The target was a DUF5678 domain-containing protein from Acidobacteriota: MQTNLEQVTKIIRTLPLEDFNKVREVLDEEEQECKRIETDKKIGLEQRIEKFKKAEKWLSKNREKYMNQWVCLEGARLVAHGTDALEVHRKAKEAGIEIPFMEHIIDESLPFGGW

The starting binder was a nanobody, numbered sequentially along the chain: EVQLVESGGGLVQPGGSLTLSCAASGSTYPFDKMAWYRQAPGKKRELVAGITLAGTTKYMDSVKGRFTISRDNAKNSVYLQMNSLRAEDTAVYYCAALLTIGGRTFYWGQGTLVTVSS

Structure prediction before any mutation:
């Protein structure tokens, strides 16, 4: 079975001279699109980390208030909370949160607390 | 399919050092939390060290000052630098990760053995 690279190489070796510039242009276009996609992924990662940092700051200030509860956050904003994870998730969806950020707040002094 | 693959375990003398690595594949999101657990024969699995997406760390008391957890968010990887190893550090070490997007899902690696012996 031939690899994709072997197949492409074989095709390239049969190209007429006038087609080489067109193939080069297609390769350049695809490379630019791949670079654009990579940049978009990096920007999305940075935004997610910043939202997570805001949520961690909120948790550090509010952990004791919501001990043994589930919380749903959007950055530093508390969207819903309660002892039933499914209920908290449903309330978050009703508030228009498509992908809820949920955390179960438990005693971090215990061996497995918080993790 | 999410997979966690540990590496870096082995046999080392007391006082020695090892670096454990855990590489994740199959996830489009960075994990909210990553951690190392360990389990010695006949003992319960215990949290060794954890690190969050924002870089906040937690260590069990007996490894504090000797072990350092770190992560690379772009690679979805977590590392454990273990220095000043002792016989009681002998265990199977497990990589663990938590992703909370769309619910809470825990992932575990298969483990890597660390033996600290003369």
């Amino acid at each position: 079975m031939q690899t994709n690279l072997e197949q492409v190489t074989k095709i390239i070796r049969t190209l007429p001279l006038e087609d080489f510039n067109k193939v080069r242009e297609v390769l350049d276009e695809e490379e630019q699109e791949c670079k654009r996609i990579e940049t978009d992924k990096k920007i999305g990662l940075e935004q997610r980390i910043e939202k997570f940092k805001k949520a961690e700051k909120w948790l550090s200030k509010n952990r004791e208030k919501y001990m043994n509860q589930w919380v749903c956050l959007e950055g530093a904003r508390l969207v819903a909370h309660g002892t039933d994870a499914l209920e908290v998730h449903r309330k978050a969806k009703e508030a228009g949160i498509e992908i809820p950020f949920m955390e179960h707040i438990i005693d971090e002094s215990l061996p497995f607390g918080g993790w | 399919e999410v997979q966690l693959v540990e590496s870096g375990g082995g046999l080392v003398q007391p006082g020695g050092s090892l670096t454990l690595s855990c590489a994740a594949s199959g996830s489009t999101y960075p994990f909210d939390k990553m951690a190392w657990y360990r389990q010695a024969p006949g003992k319960k699995r215990e949290l060794v060290a954890g690190i969050t997406l924002a870089g906040t760390t937690k260590y069990m008391d007996s490894v504090k000052g000797r072990f350092t957890i770190s992560r690379d968010n772009a690679k979805n990887s977590v590392y454990l630098q273990m220095n000043s190893l002792r016989a009681e550090d002998t265990a199977v070490y497990y990589c663990a990760a938590l992703l909370t997007i769309g619910g809470r899902t825990f992932y575990w690696g298969q483990g890597t053995l660390v033996t600290v012996s003369s």

No experiment stands behind these structures or binding outcomes; all are computed predictions.

In silico, the affinity of the Leu99→Glu variant was on par with that of the starting design. Binder Leu99, in CDR3, had only grazed target Arg48, and glutamate formed no lasting contact despite its complementary charge. Elsewhere, binder Pro30 and Asn73 lost their packing against target Arg48 and Ile49, respectively, at no evident cost. The starting design remained the template, the best design so far and the basis for the next edit.

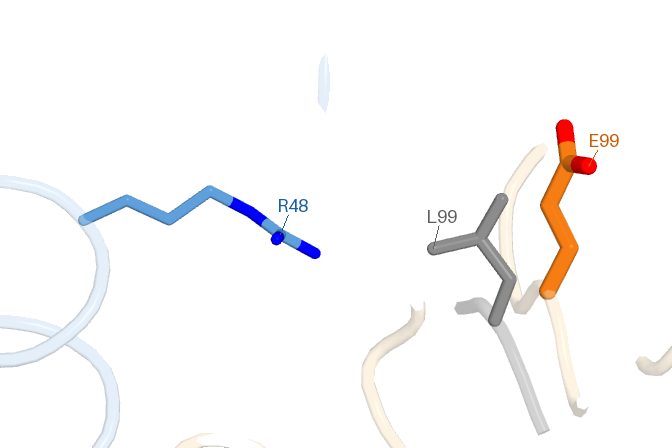
Leu99→Glu beside target Arg48, with the old side chain in gray, the new one in orange and the target in blue. These views use one predicted model apiece and draw its polar contacts as dashes; the text follows the consensus of the predictions, so the two can differ.

When the binder took on Leu53→Val, its predicted engagement with the target was impaired. In CDR2, Leu53 had rested against Arg48, Ile49 and Phe52 on a target helix, whereas the valine variant could not be placed reliably. Valine is also hydrophobic but is one carbon shorter, and probably could not reach across this patch.

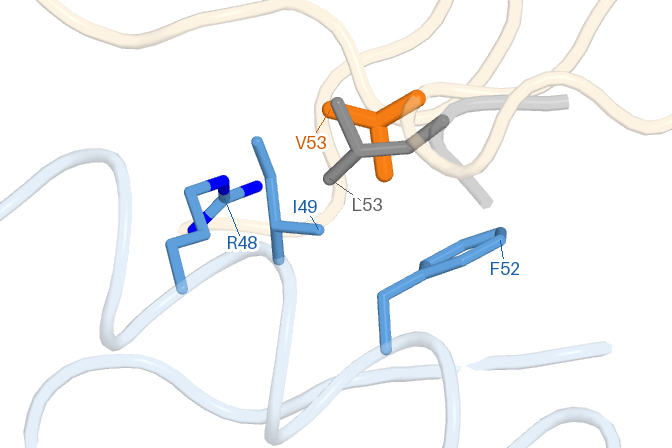
Leu53→Val with target Arg48, Ile49 and Phe52.

Carrying Leu53→Ile, the binder was predicted to attach about as firmly as the template. Isoleucine retained the contacts with target Arg48, Ile49 and Phe52, although binder Pro30 no longer lay against target Arg48, nor binder Asn73 against target Ile49. Since isoleucine branches like valine but matches leucine in size, hydrophobic volume seemed to matter more than branching. The template kept its leucine.

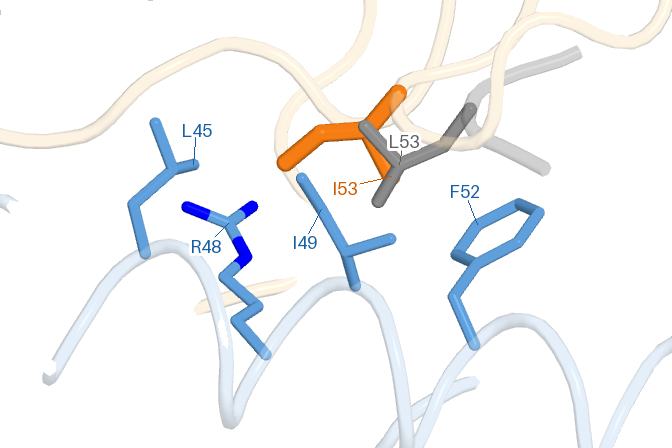
Leu53→Ile with target Leu45, Arg48, Ile49 and Phe52.

Engineered into the template, Thr56→Lys loosened modelled binding. This CDR2 threonine had formed a hydrogen bond with target Glu56, and no dependable arrangement of the complex emerged after its replacement. Lysine can in principle pair with glutamate, but its long, flexible chain may have overshot a partner already within reach of a short hydroxyl side chain.

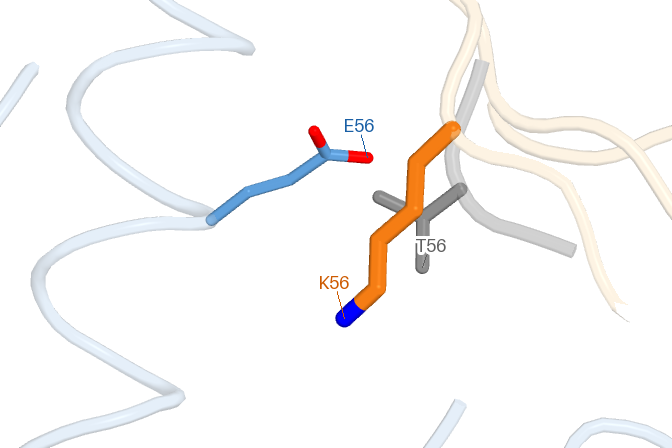
Binder Thr56→Lys beside target Glu56.

For the Ile51→Phe variant, the prediction was poorer binding than the template's. Binder Ile51, in CDR2, had made only marginal contact with target Trp115, so its contacts did little to explain the result. The variant's position on the target was uncertain; possibly the larger ring disturbed the nanobody's own packing beneath the loop.

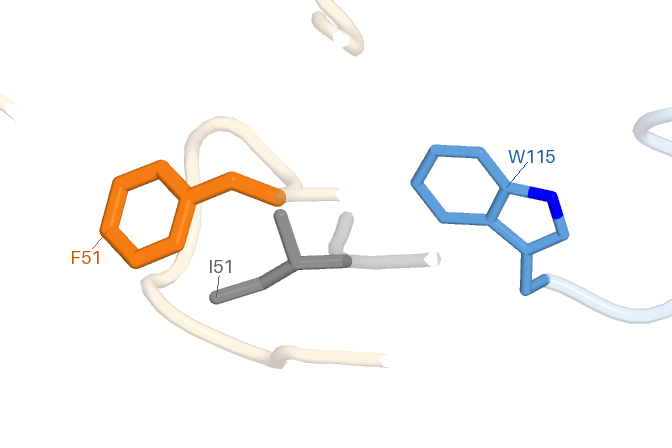
Ile51→Phe near target Trp115.

The Gly50→His edit weakened computed affinity for the target. Binder Gly50 lay at the start of CDR2, just brushing target Trp115, and the histidine variant had no well-defined binding mode. The absence of a side chain may have been useful here, leaving room for the target's indole ring that an imidazole would have occupied.

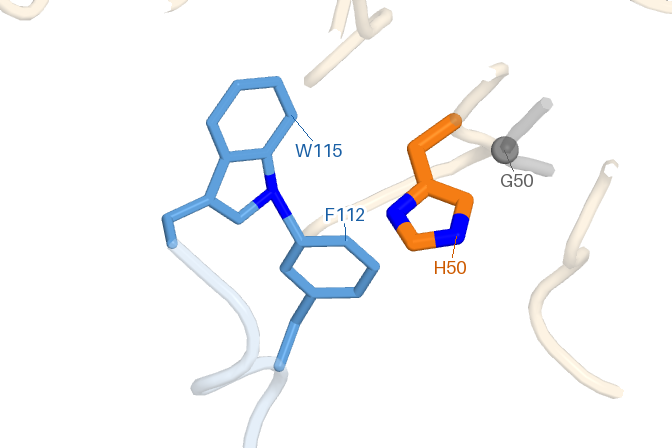
Gly50→His with target Phe112 and Trp115.

In silico, the affinity of the Ile51→Pro variant declined relative to the template. No trustworthy complex was obtained, and losing the isoleucine's faint contact with target Trp115 seemed too small a cause. Proline restricts the backbone and lacks an amide hydrogen, so, like phenylalanine at this position, it may have distorted the support for CDR2.

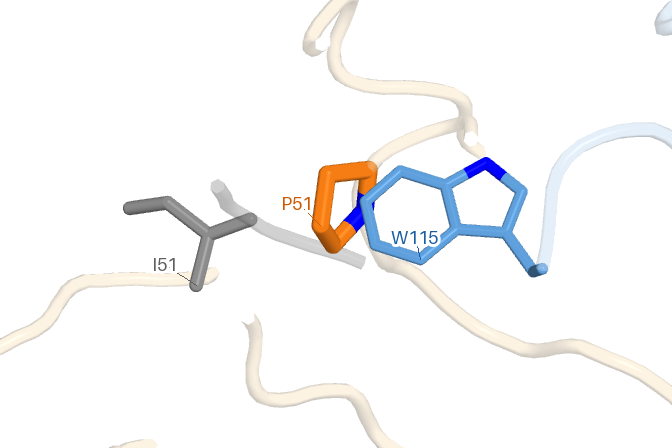
Ile51→Pro superimposed on the template's pose, with target Trp115.

With Thr52→Leu, the binder's engagement with the target was expected to be impaired. Thr52 of CDR2 had nestled among target Phe52, Glu56 and Trp115 while hydrogen-bonding to that glutamate. The leucine variant could not be positioned with confidence. Leucine both removes the hydroxyl and adds bulk, and either change could have been responsible.

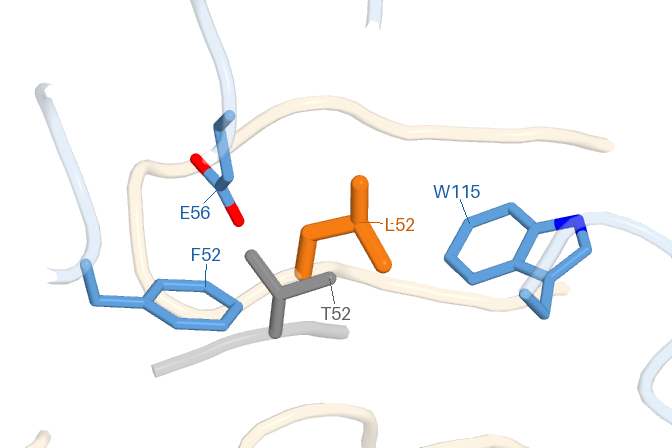
Binder Thr52→Leu among target Phe52, Glu56 and Trp115.

Carrying Phe106→Glu, the binder was predicted to attach more firmly. The CDR3 phenylalanine had made no consistent target contact, whereas glutamate lay against Pro111 and Phe112 in the target's C-terminal loop. Binder Lys33 and Leu98 also gained packing against target Phe112, and framework Tyr37 exchanged its packing on that residue for a hydrogen bond to its backbone. Binder Pro30 and Asn73 lost their packing against target Arg48 and Ile49. The glutamate formed no salt bridge, so the benefit may have come from a slimmer side chain letting the target loop settle differently. This variant became the template.

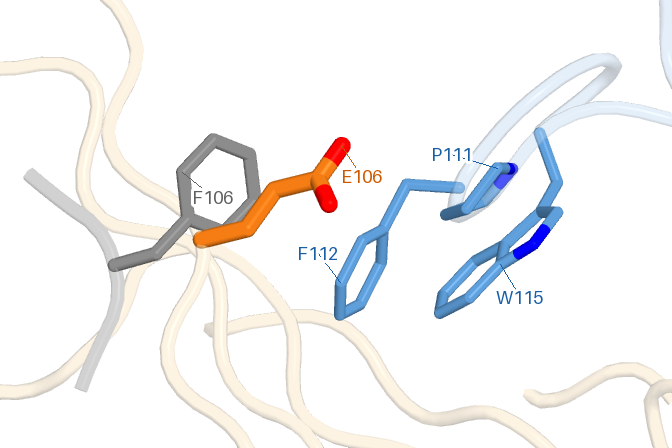
Phe106→Glu with target Pro111, Phe112 and Trp115.

Introduced into the new template, Ala54→Tyr loosened predicted binding. The methyl group of this CDR2 alanine had sat against target Lys53, and with tyrosine the binding geometry was unresolved. The loop probably approached the target helix too closely to accommodate an aromatic ring.

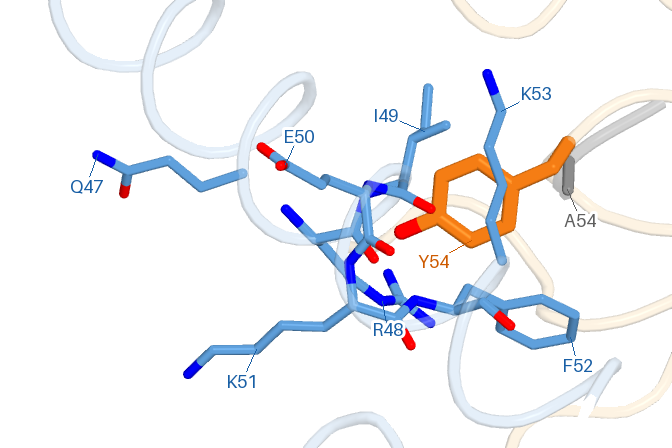
Ala54→Tyr laid onto the template's pose, with the target stretch from Gln47 to Lys53.

For the Leu53→Lys variant, the prediction was far poorer binding. The leucine's contacts with target Arg48, Ile49 and Phe52 gave way to a complex too uncertain to interpret. Lysine would have brought a positive charge onto a largely hydrophobic patch and close to an arginine. Together with the valine and isoleucine variants, this suggested that the position needed both sufficient size and nonpolar character.

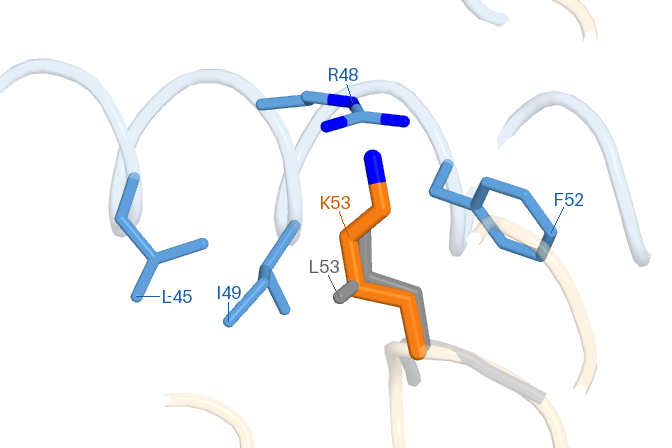
Leu53→Lys overlaid on the template's pose, with target Leu45, Arg48, Ile49 and Phe52.

The Thr52→His edit greatly weakened computed affinity. Threonine had fitted between target Phe52, Glu56 and Trp115, with a hydrogen bond to the glutamate, but the histidine variant found no convincing placement. Histidine can also donate hydrogen bonds, so polarity alone appeared insufficient without threonine's compact shape.

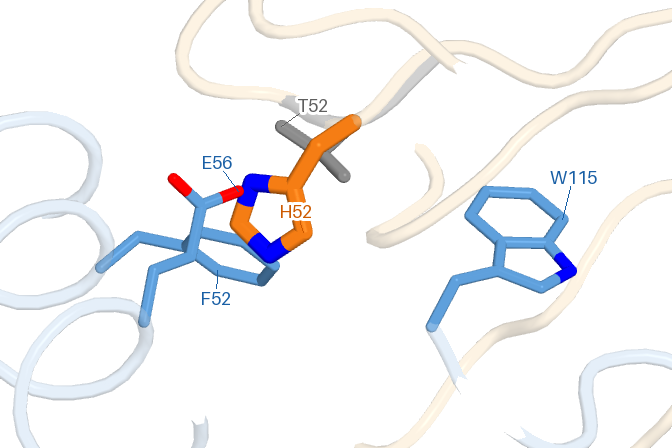
Binder Thr52→His superimposed on the template's pose, with target Phe52, Glu56 and Trp115.

In silico, the affinity of the Thr52→Tyr variant fell far below the template's. Its contacts could not be assigned reliably. Tyrosine retains a hydroxyl, but at the far end of a ring, where it was unlikely to reproduce threonine's bond to target Glu56. The ring itself probably crowded target Phe52 and Trp115.

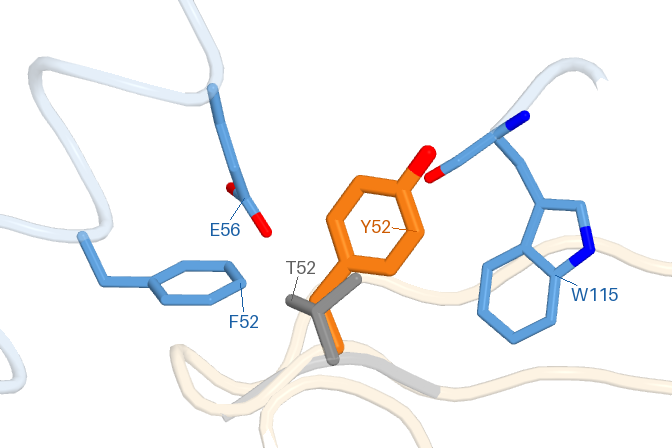
Binder Thr52→Tyr laid onto the template's pose, with target Phe52, Glu56 and Trp115.

When the binder took on Thr52→Trp, its predicted engagement was severely impaired. Although target Phe52 and Trp115 offered aromatic neighbours, no credible bound arrangement replaced the threonine's packing and its hydrogen bond to target Glu56. Leucine, histidine, tyrosine and tryptophan differ widely in chemistry but are all larger than threonine, which pointed to limited space as the shared problem.

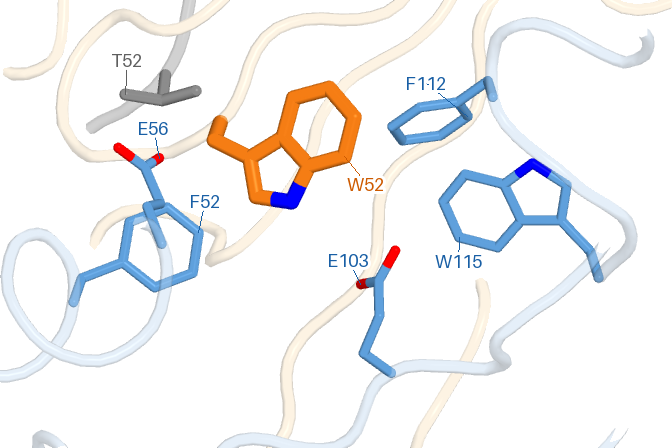
Binder Thr52→Trp with target Phe52, Glu56, Glu103, Phe112 and Trp115.

Carrying Gly102→Asn, the binder was expected to attach less firmly. The CDR3 glycine had lightly touched target Pro100, whereas asparagine skimmed target His89 and Lys93. The backbone of binder Ile101 gained a hydrogen bond to target His89, and binder Asp32 came to rest against target Phe101. These added contacts did not account for the decline, although replacing a flexible glycine may have pushed CDR3 into a less favorable conformation.

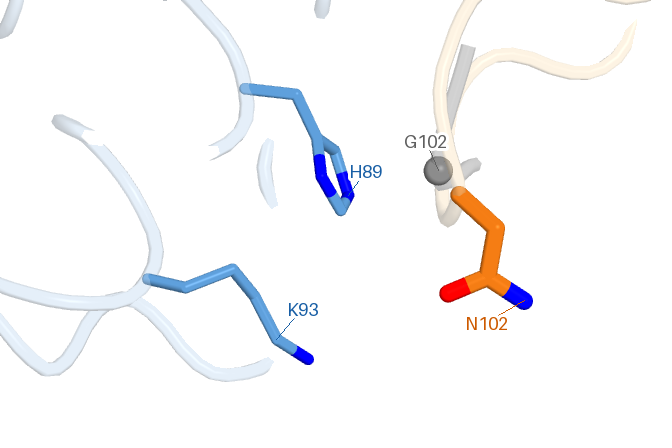
Gly102→Asn near target His89 and Lys93.

Engineered into the template, Pro30→Ala tightened modelled binding. In CDR1, the proline had leaned on target Leu45 and formed a hydrogen bond through its backbone to target Arg48. Alanine kept the bond and gave up the packing, so the contacts alone did not explain the gain. Release from the proline ring may have let the loop adopt a less strained shape. The edit was carried forward alongside Glu106 in the template.

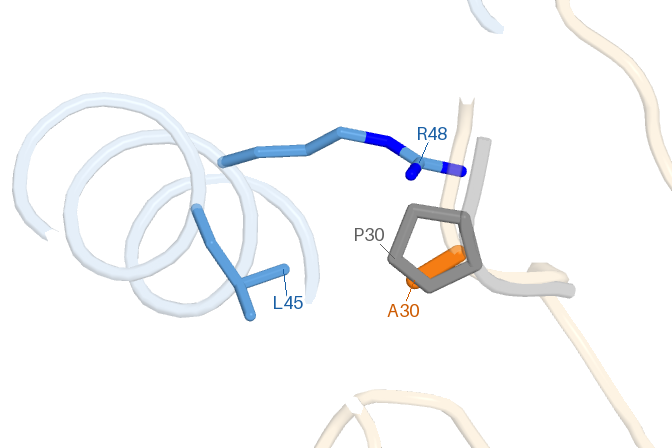
Pro30→Ala with target Leu45 and Arg48.

For the Thr100→Leu variant, the prediction was much stronger binding. The CDR3 threonine had contacted only target Met102. Leucine extended across target Phe101, Met102 and Glu103, and its backbone formed a hydrogen bond with that of Met102. Elsewhere, binder Ala35, Ala54 and Glu106 picked up packing against target Phe112, Phe52 and Pro111, respectively, while binder Ile101 left target Ile99. The larger nonpolar side chain plausibly covered more of this surface and helped align CDR3 with the target strand. This variant became the template.

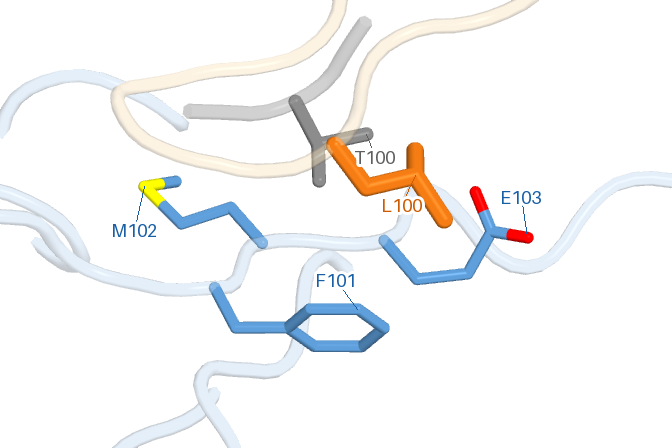
Thr100→Leu with target Phe101, Met102 and Glu103.

The best design overall carried Pro30→Ala + Thr100→Leu + Phe106→Glu. It was predicted to bind far better than the starting design, through a confidently modelled interface, and had the sequence: EVQLVESGGGLVQPGGSLTLSCAASGSTYAFDKMAWYRQAPGKKRELVAGITLAGTTKYMDSVKGRFTISRDNAKNSVYLQMNSLRAEDTAVYYCAALLLIGGRTEYWGQGTLVTVSS

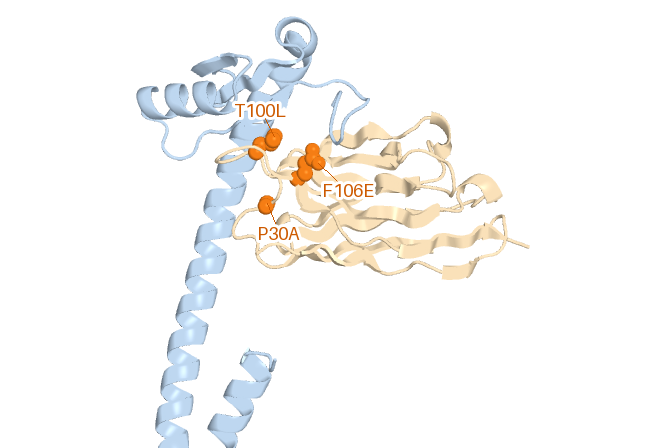
The final complex, with the target in pale blue, the binder in pale orange and the side chains from Pro30→Ala + Thr100→Leu + Phe106→Glu as orange spheres.

Taken together, the predictions favored a binder that engaged three parts of the target. Against the helix bearing target Arg48, Phe52 and Glu56, they favored a closely fitted CDR2: compact, hydrogen-bonding threonines at binder positions 52 and 56, leucine or isoleucine at 53, and a small residue at 54. In CDR1, alanine was preferred to proline at 30. Along the strand around target Met102, they favored leucine at binder position 100, combining nonpolar packing with backbone pairing, and glycine at 102, whose backbone bonded to that of target Pro100 in the final design. At the loop bearing target Pro111, Phe112 and Trp115, they preferred glutamate to phenylalanine at binder position 106, with Tyr37, Lys58 and Leu98 of the binder also in contact. Salt bridges joined binder Asp32 to target Arg48, and binder Lys33 and Arg104 to target Glu103, although no variant tested them.

The changes the predictions disfavored in the binder were added bulk at 50, 52, 54 or 102, a shorter or positively charged side chain at 53, lysine at 56, and phenylalanine or proline in place of Ile51.